Side-chain changes in a minibinder modelled against a molybdopterin synthase subunit

The starting design was a helical minibinder of 79 residues that lay with its first helix across strands and loops of its target, the molybdopterin synthase sulfur carrier subunit from Gammaproteobacteria. All structures and binding effects described here were computed, and none was measured.

The target sequence was: MIKVLFFGRLGDIAGAEERKVSVPEQVRTVDDLRQLLGEDGEALAKALNEPQVMVAVNQDLVEWDHVFEDEDEVAFLPPVTGG

The starting binder sequence was: SLREMRDLVAMLRIVVRNAERNFTKEEGIEIFEYFLKEGKEAAKYYKKLKDESEELREEYELAKIIIKEAKKVLKKLYQ

Backbone model:
């Protein structure tokens, strides 16, 4: 089980600032996790896929191919430039 | 809101932690100028409200933290 944090407007779109998520075994990278979370609805999928969204694992910024582990904290940061 | 200010501080600390590894000088300047601008606007807004409640005082204090931390990194980047 992992903790997912949605910062800023991403939390508004997700309907929560934080989720605890049980991930299927085939969901291994943070990109896989992004796609899984996007199954909630088109608004969240679109927001998480914006080009300047960043992802952190345990407060370290990572590339989208990063493999997370059980009990990790995964945070999605919205684009910080005003767009 | 207090949630918005806490989010800004949390995001700022993540980017500060990762600044030297993950951003060029130009990228860093753009990001930390954004946080500095947001911190200054929030501080101006909350300064006149800070004595009305503990929550509003905390929001003002968080805005000052954002300003201080963003300025520190920008000073290094402009050296």
């Amino acid at each position: 089980m992992i903790k997912v944090l949605f910062f800023g407007r991403l939390g508004d779109i997700a309907g929560a600032e934080e989720r605890k998520v049980s991930v299927p075994e085939q969901v291994r990278t943070v990109d896989d996790l992004r796609q899984l979370l996007g199954e909630d609805g088109e608004a969240l999928a679109k927001a998480l896929n914006e080009p300047q969204v960043m992802v952190a694992v345990n407060q370290d910024l990572v590339e989208w191919d990063h493999v997370f582990e059980d009990e990790d904290e995964v945070a999605f940061l919205p684009p910080v430039t005003g767009g | 809101s207090l949630r918005e200010m806490r989010d800004l501080v949390a995001m700022l600390r993540i980017v500060v932690r990762n600044a030297e590894r993950n951003f060029t000088k130009e990228e860093g300047i753009e990001i930390f100028e954004y946080f500095l601008k947001e911190g200054k606007e929030a501080a101006k807004y909350y300064k006149k409200l800070k004595d009305e409640s503990e929550e509003l005082r905390e929001e003002y204090e968080l805005a000052k933290i954002i300003i201080k931390e963003a300025k520190k990194v920008l000073k290094k980047l402009y050296q």

In the middle of that helix, binder residues A10, M11 and I14 covered a nonpolar patch formed by target F7, L61, L77 and P78. At one end, binder R3 paired with target D12 and E17. Toward the other, binder R17 and R21 paired with target D60, while binder N18 hydrogen bonded to the target backbone. The binder's second helix rested against target V80 and T81. Each round was built on the best design so far, called the current lead, and compared with it.

The first round made the change F23Q in the loop after the binder's first helix, where the phenylalanine lay against target M54 and L61. The result was predicted to be a looser binder than the current lead. The glutamine only grazed L61, and binder N22 also lost its contact with that residue. A flexible, polar side chain was probably a poor substitute for a ring on this nonpolar surface.

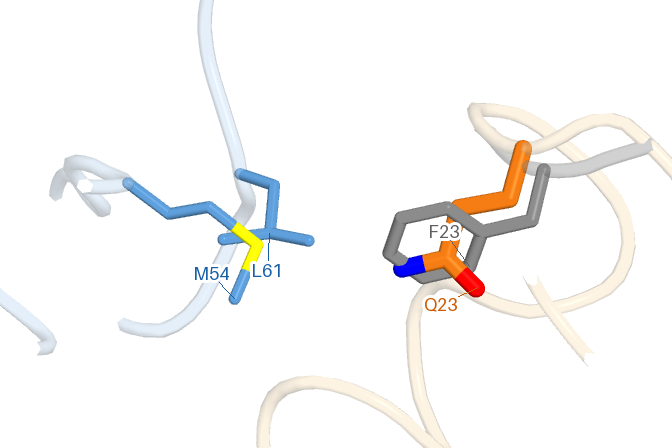
F23Q beside target M54 and L61, with the old side chain in gray, the new one in orange and target residues in blue. Each close-up shows one of several predicted models, with close polar atoms joined by dashes; the text goes by what most predictions agree on, which may be fewer bonds.

The second round examined D7W in the first helix, at an aspartate that touched target F7 and hydrogen bonded to the backbone of G8. The prediction flagged it as much looser than the current lead. The tryptophan leaned on F7 and G8 without the hydrogen bond. Its large, rigid ring may have been hard to accommodate so close to the target backbone.

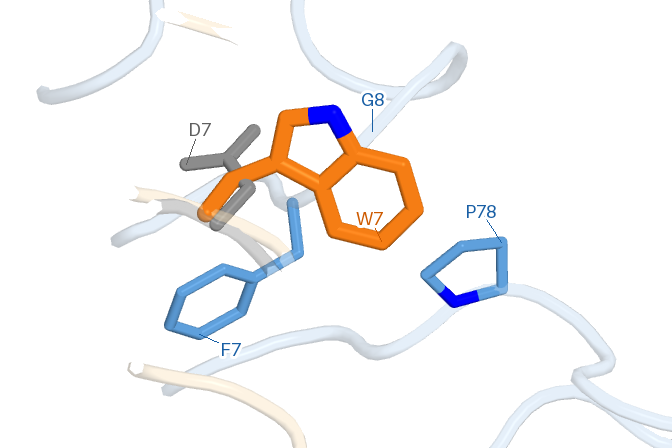
D7W with target F7, G8 and P78.

Next came V9R, at a first-helix valine with no consistent target contact. With this change, the binder was predicted to hold the target more firmly, and it became the current lead. The arginine made no lasting contact either, so the interface offered no explanation. Arginine suits a helix better than valine does, and extra positive charge might complement an acidic target, but both reasons were conjecture.

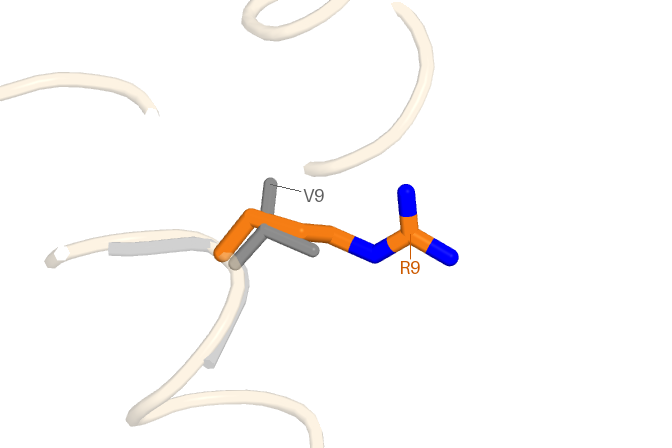
V9R, with no target residue near enough to draw.

The fourth round evaluated F23L, again replacing the ring that lay on target M54 and L61. This variant was expected to be a looser binder than the current lead. The leucine kept no regular contact with the target. Considered alongside the glutamine, it suggested that nonpolar character alone was insufficient, and that the reach and broad face of phenylalanine mattered.

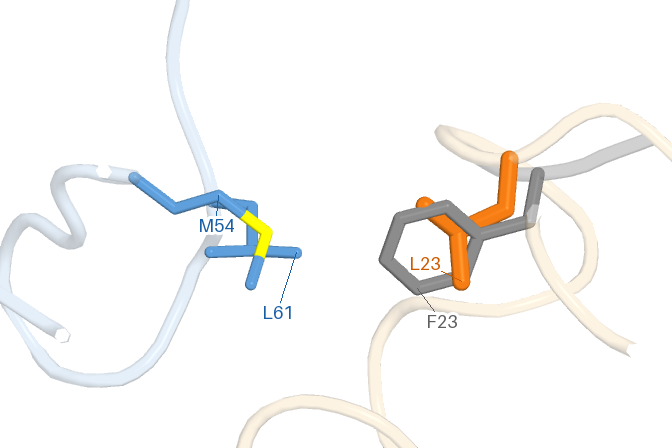
F23L with target M54 and L61.

The fifth round combined I14V/Y34I. In the current lead, binder I14 sat among target F7, A56, L61 and L77, and Y34 in the second helix touched target V80. The pair was flagged as probably far looser. V14 retained L61 and L77 but no longer reached F7 or A56, while I34 touched V80 and T81. Underfilling the central patch was a plausible cause, although the effects of the two changes could not be separated.

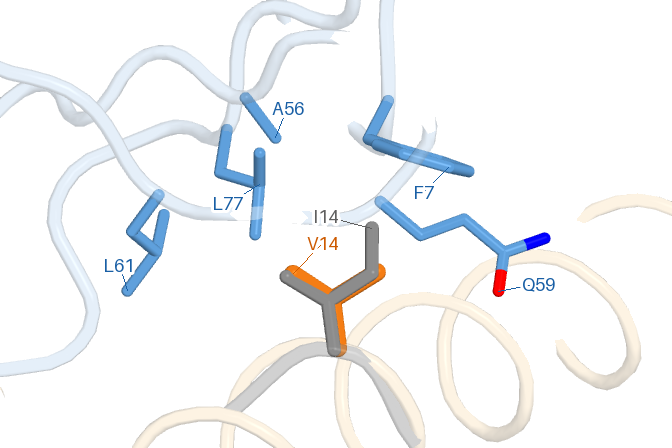
I14V with target F7, A56, Q59, L61 and L77.

The sixth round introduced V15F, at a first-helix valine that only brushed target M54 and L77. With this change, the modelled binder held the target more firmly, and it was carried forward alongside V9R. The phenylalanine settled against target M54, L61, L77 and V80. It appeared to fill space that valine had left open, burying more of the nonpolar surface beside binder I14.

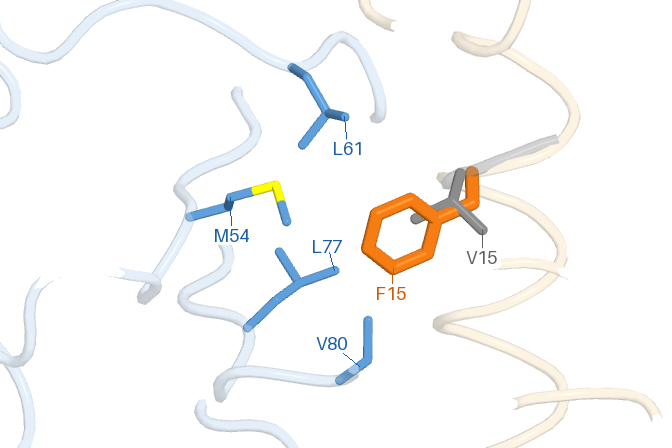
V15F with target M54, L61, L77 and V80.

M11Y/I14P followed. Binder M11 rested on target F7, L77 and P78, and I14 on F7, A56, Q59, L61 and L77. The resulting binder was predicted to be far looser than the current lead. No reliable bound arrangement emerged, so new contacts could not be assigned. Proline lacks the backbone NH that a helix needs and may have distorted the main binding helix, while tyrosine may have crowded the site that methionine had filled. Either or both could have been responsible.

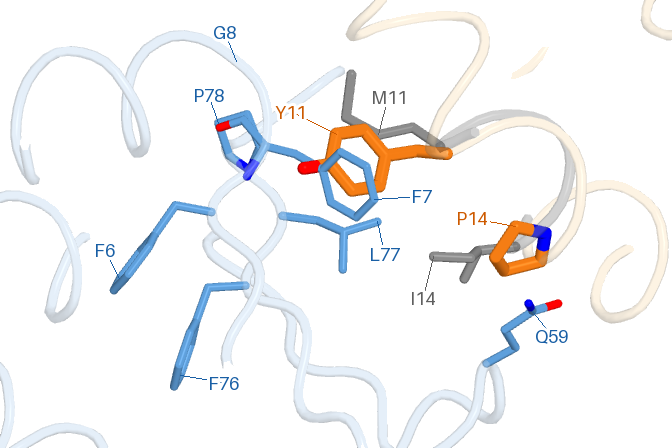
M11Y/I14P laid onto the earlier design's pose, with target F6, F7, G8, Q59, F76, L77 and P78.

The eighth round turned to Y45K in the second helix, where the tyrosine had no sustained contact with the target. Its predicted binding was about the same as that of the current lead, which was retained. The lysine likewise stayed clear of the interface. Adding positive charge was therefore not enough in itself to improve the prediction.

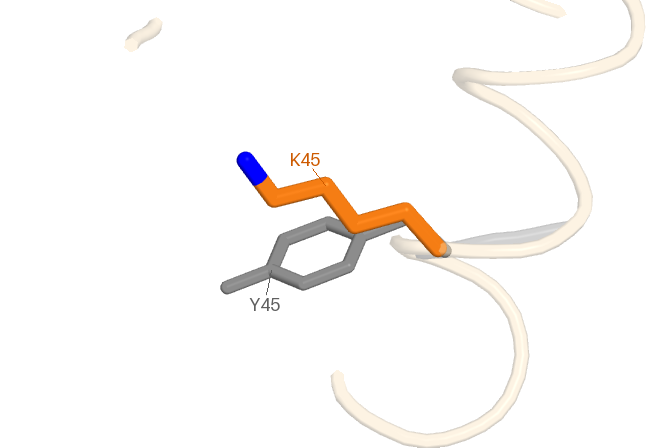
Y45K, with no target residue within drawing range.

In the ninth round, E55D shortened an acidic side chain in the third helix that did not engage the target. With this change, the binder was computed to hold the target about as firmly, and the current lead stood. The aspartate kept the same charge and also found no partner, which probably left the interface undisturbed.

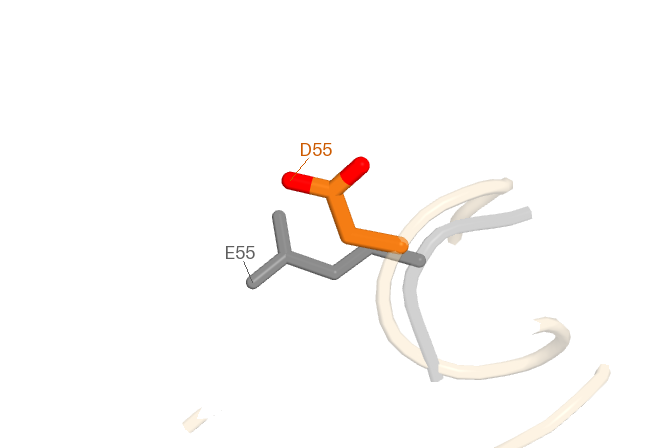
E55D, with no target residue close enough to show.

The neighbouring change, L56E, replaced another third-helix residue without a stable target contact. The resulting binder was predicted to be about as tight as the current lead and was not adopted. The glutamate also stayed off the target, which may explain why even a switch from nonpolar to charged mattered so little.

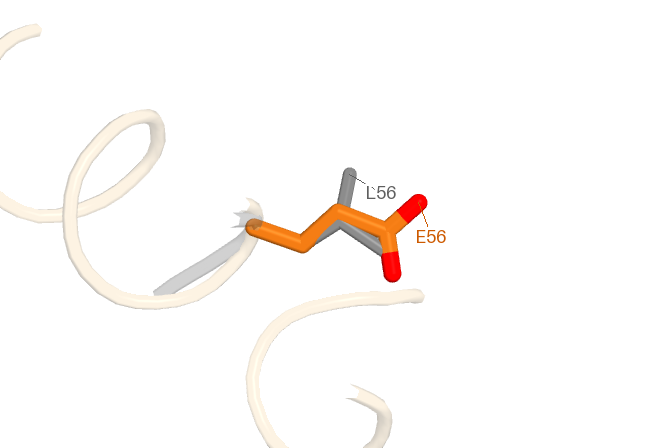
L56E, with no target residue nearby to draw.

The eleventh round made D7M, at the aspartate that touched target F7 and bonded to the G8 backbone. Its computed binding was essentially indistinguishable from that of the current lead, which stayed in place. The methionine lay against target F7 and E17 without the hydrogen bond. Elsewhere, binder R3 lost its salt bridge to target D12, and binder I14 and F15 lost contact with target L61. The new packing, or removal of a negative charge near E17, may have offset these losses. Since the hydrogen bond was dispensable here, the earlier penalty for tryptophan more likely arose from its bulk and rigidity.

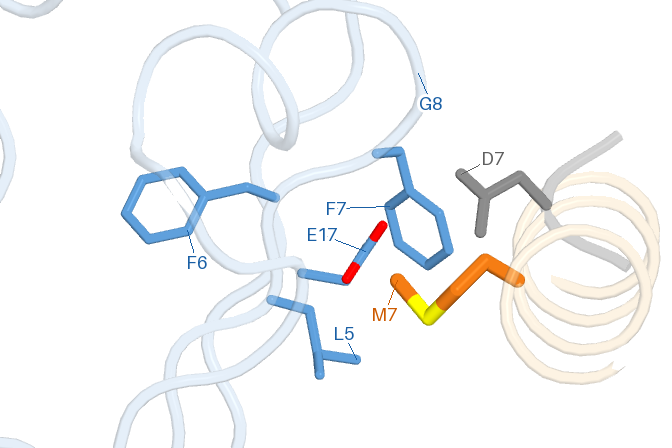
D7M with target L5, F6, F7, G8 and E17.

The twelfth round tried E30L, at a second-helix glutamate resting on target T81. With this change, the binder was expected to hold the target about as firmly, and the current lead was kept. The leucine made only glancing contact with T81 and G83. The target's glycine-rich tail probably offered little surface for a nonpolar side chain to bury.

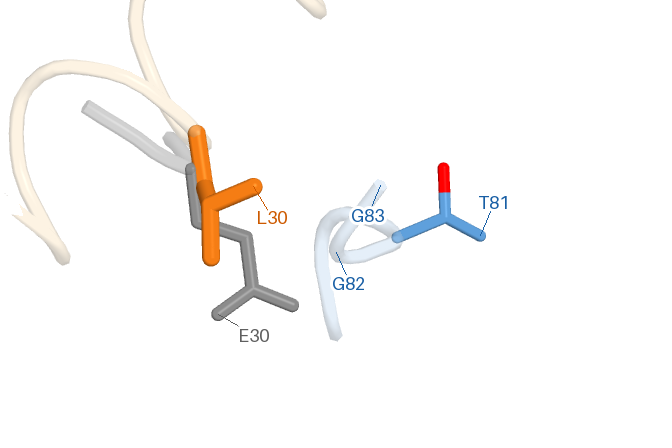
E30L with target T81, G82 and G83.

E30M then replaced the same glutamate beside target T81. The result was a binder modelled to be about as tight as the current lead, and the glutamate remained. The methionine scarcely reached T81. As acidic, branched and flexible nonpolar side chains all fared alike, this peripheral contact seemed to contribute little.

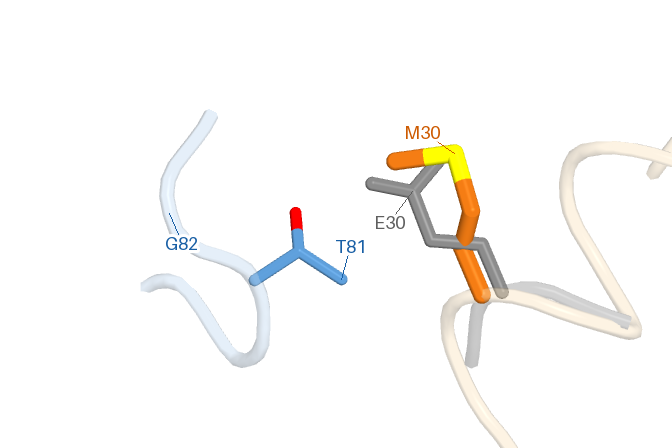
E30M with target T81 and G82.

The fourteenth round made N18V in the first helix. The asparagine hydrogen bonded to the backbone of target Q59 and L61 and lay against D60 and L61. The prediction marked the variant as far looser than the current lead. Valine still touched D60 and L61 but could not form the hydrogen bonds, and binder I14 lost contact with target L77. Covering backbone polar groups without supplying a partner was the likely cost.

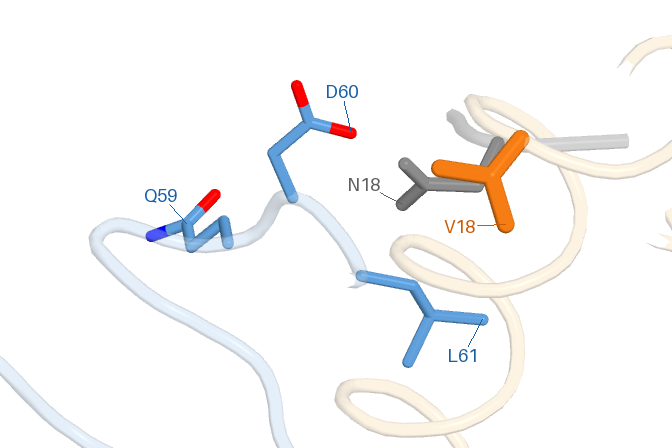
N18V with target Q59, D60 and L61.

N18M put a longer side chain in place of the same backbone-bonded asparagine. With this change, the binder was predicted to hold the target much less firmly. The methionine touched only target L61, while binder I14 lost target F7 and L77, and binder F23 lost target M54. These wider losses suggested that the asparagine's hydrogen bonds also positioned the helix for its neighbours to pack.

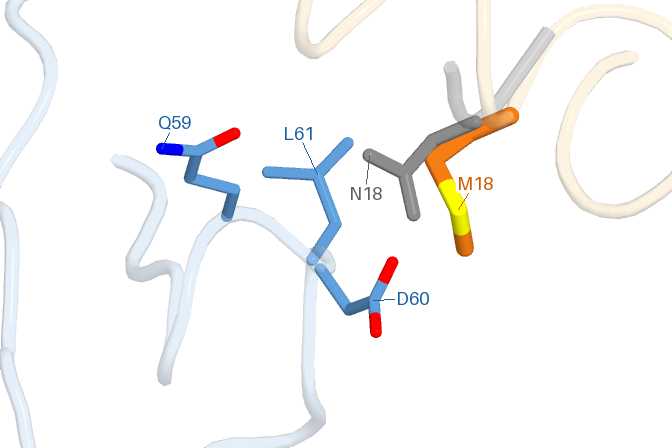
N18M with target Q59, D60 and L61.

The sixteenth round paired N18Q/F35L, replacing both the asparagine bonded to target Q59 and L61 and a second-helix phenylalanine that only skimmed target V80. The resulting binder was predicted to be far looser than the current lead, and its placement on the target was too uncertain to interpret. Glutamine keeps the amide, but its extra carbon may have put that group out of register with the target backbone. F35L could also have disturbed the binder's own packing, so neither change could be blamed alone.

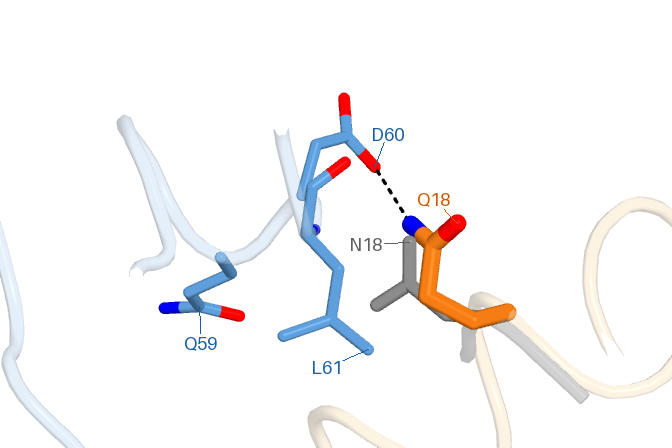
N18Q with target Q59, D60 and L61.

The seventeenth round combined A19L/N22Y near the end of the first helix. Binder A19 had no persistent target contact, and N22 touched target L61. The pair was flagged as probably tighter and became the current lead. The tyrosine kept the L61 contact and added hydrogen bonds to target E63 and the backbone of V62. L19 stayed off the target, and binder E30 lost its contact with target T81. A ring with a polar tip plausibly suited this boundary between nonpolar and polar surface, but the leucine may have helped by stabilising the binder, and neither change was tested alone.

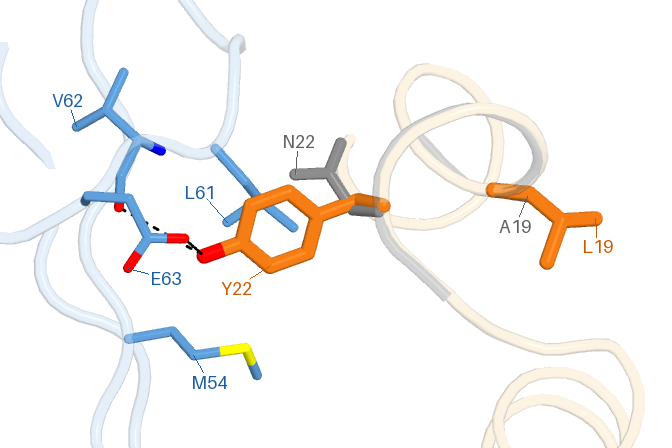
A19L/N22Y with target M54, L61, V62 and E63.

The best design overall thus carried V9R/V15F/A19L/N22Y. It was predicted to bind far better than the starting design, with a confidently modelled interface.

Its sequence was: SLREMRDLRAMLRIFVRNLERYFTKEEGIEIFEYFLKEGKEAAKYYKKLKDESEELREEYELAKIIIKEAKKVLKKLYQ

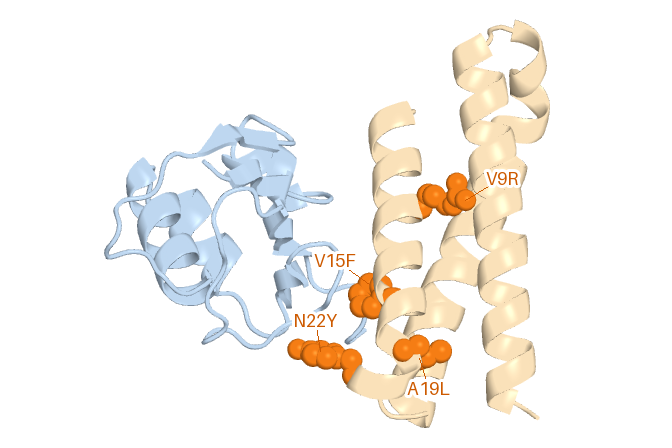
The whole final complex, with the target in pale blue, the binder in pale orange and side chains that differ from the start as orange spheres.

Taken together, the predictions favored a first helix that filled the nonpolar surface of target F7, M54, L61, L77, P78 and V80, using binder M11, I14 and F15, with phenylalanine at 23 in the adjoining loop. They favored asparagine at binder position 18 to bond with the backbone of target Q59 and L61 and, on evidence from paired changes, tyrosine at 22 reaching target V62 and E63. Binder R3 and R17 kept salt bridges to target D12 and D60, though neither was varied. Arginine at binder position 9 was favored for reasons the contacts did not reveal, while positions 30, 45, 55 and 56 were indifferent to the changes tried. The predictions argued against tryptophan at 7, nonpolar replacements at 18 and smaller or polar residues at 23, and, less conclusively, against a shorter side chain or a proline at 14.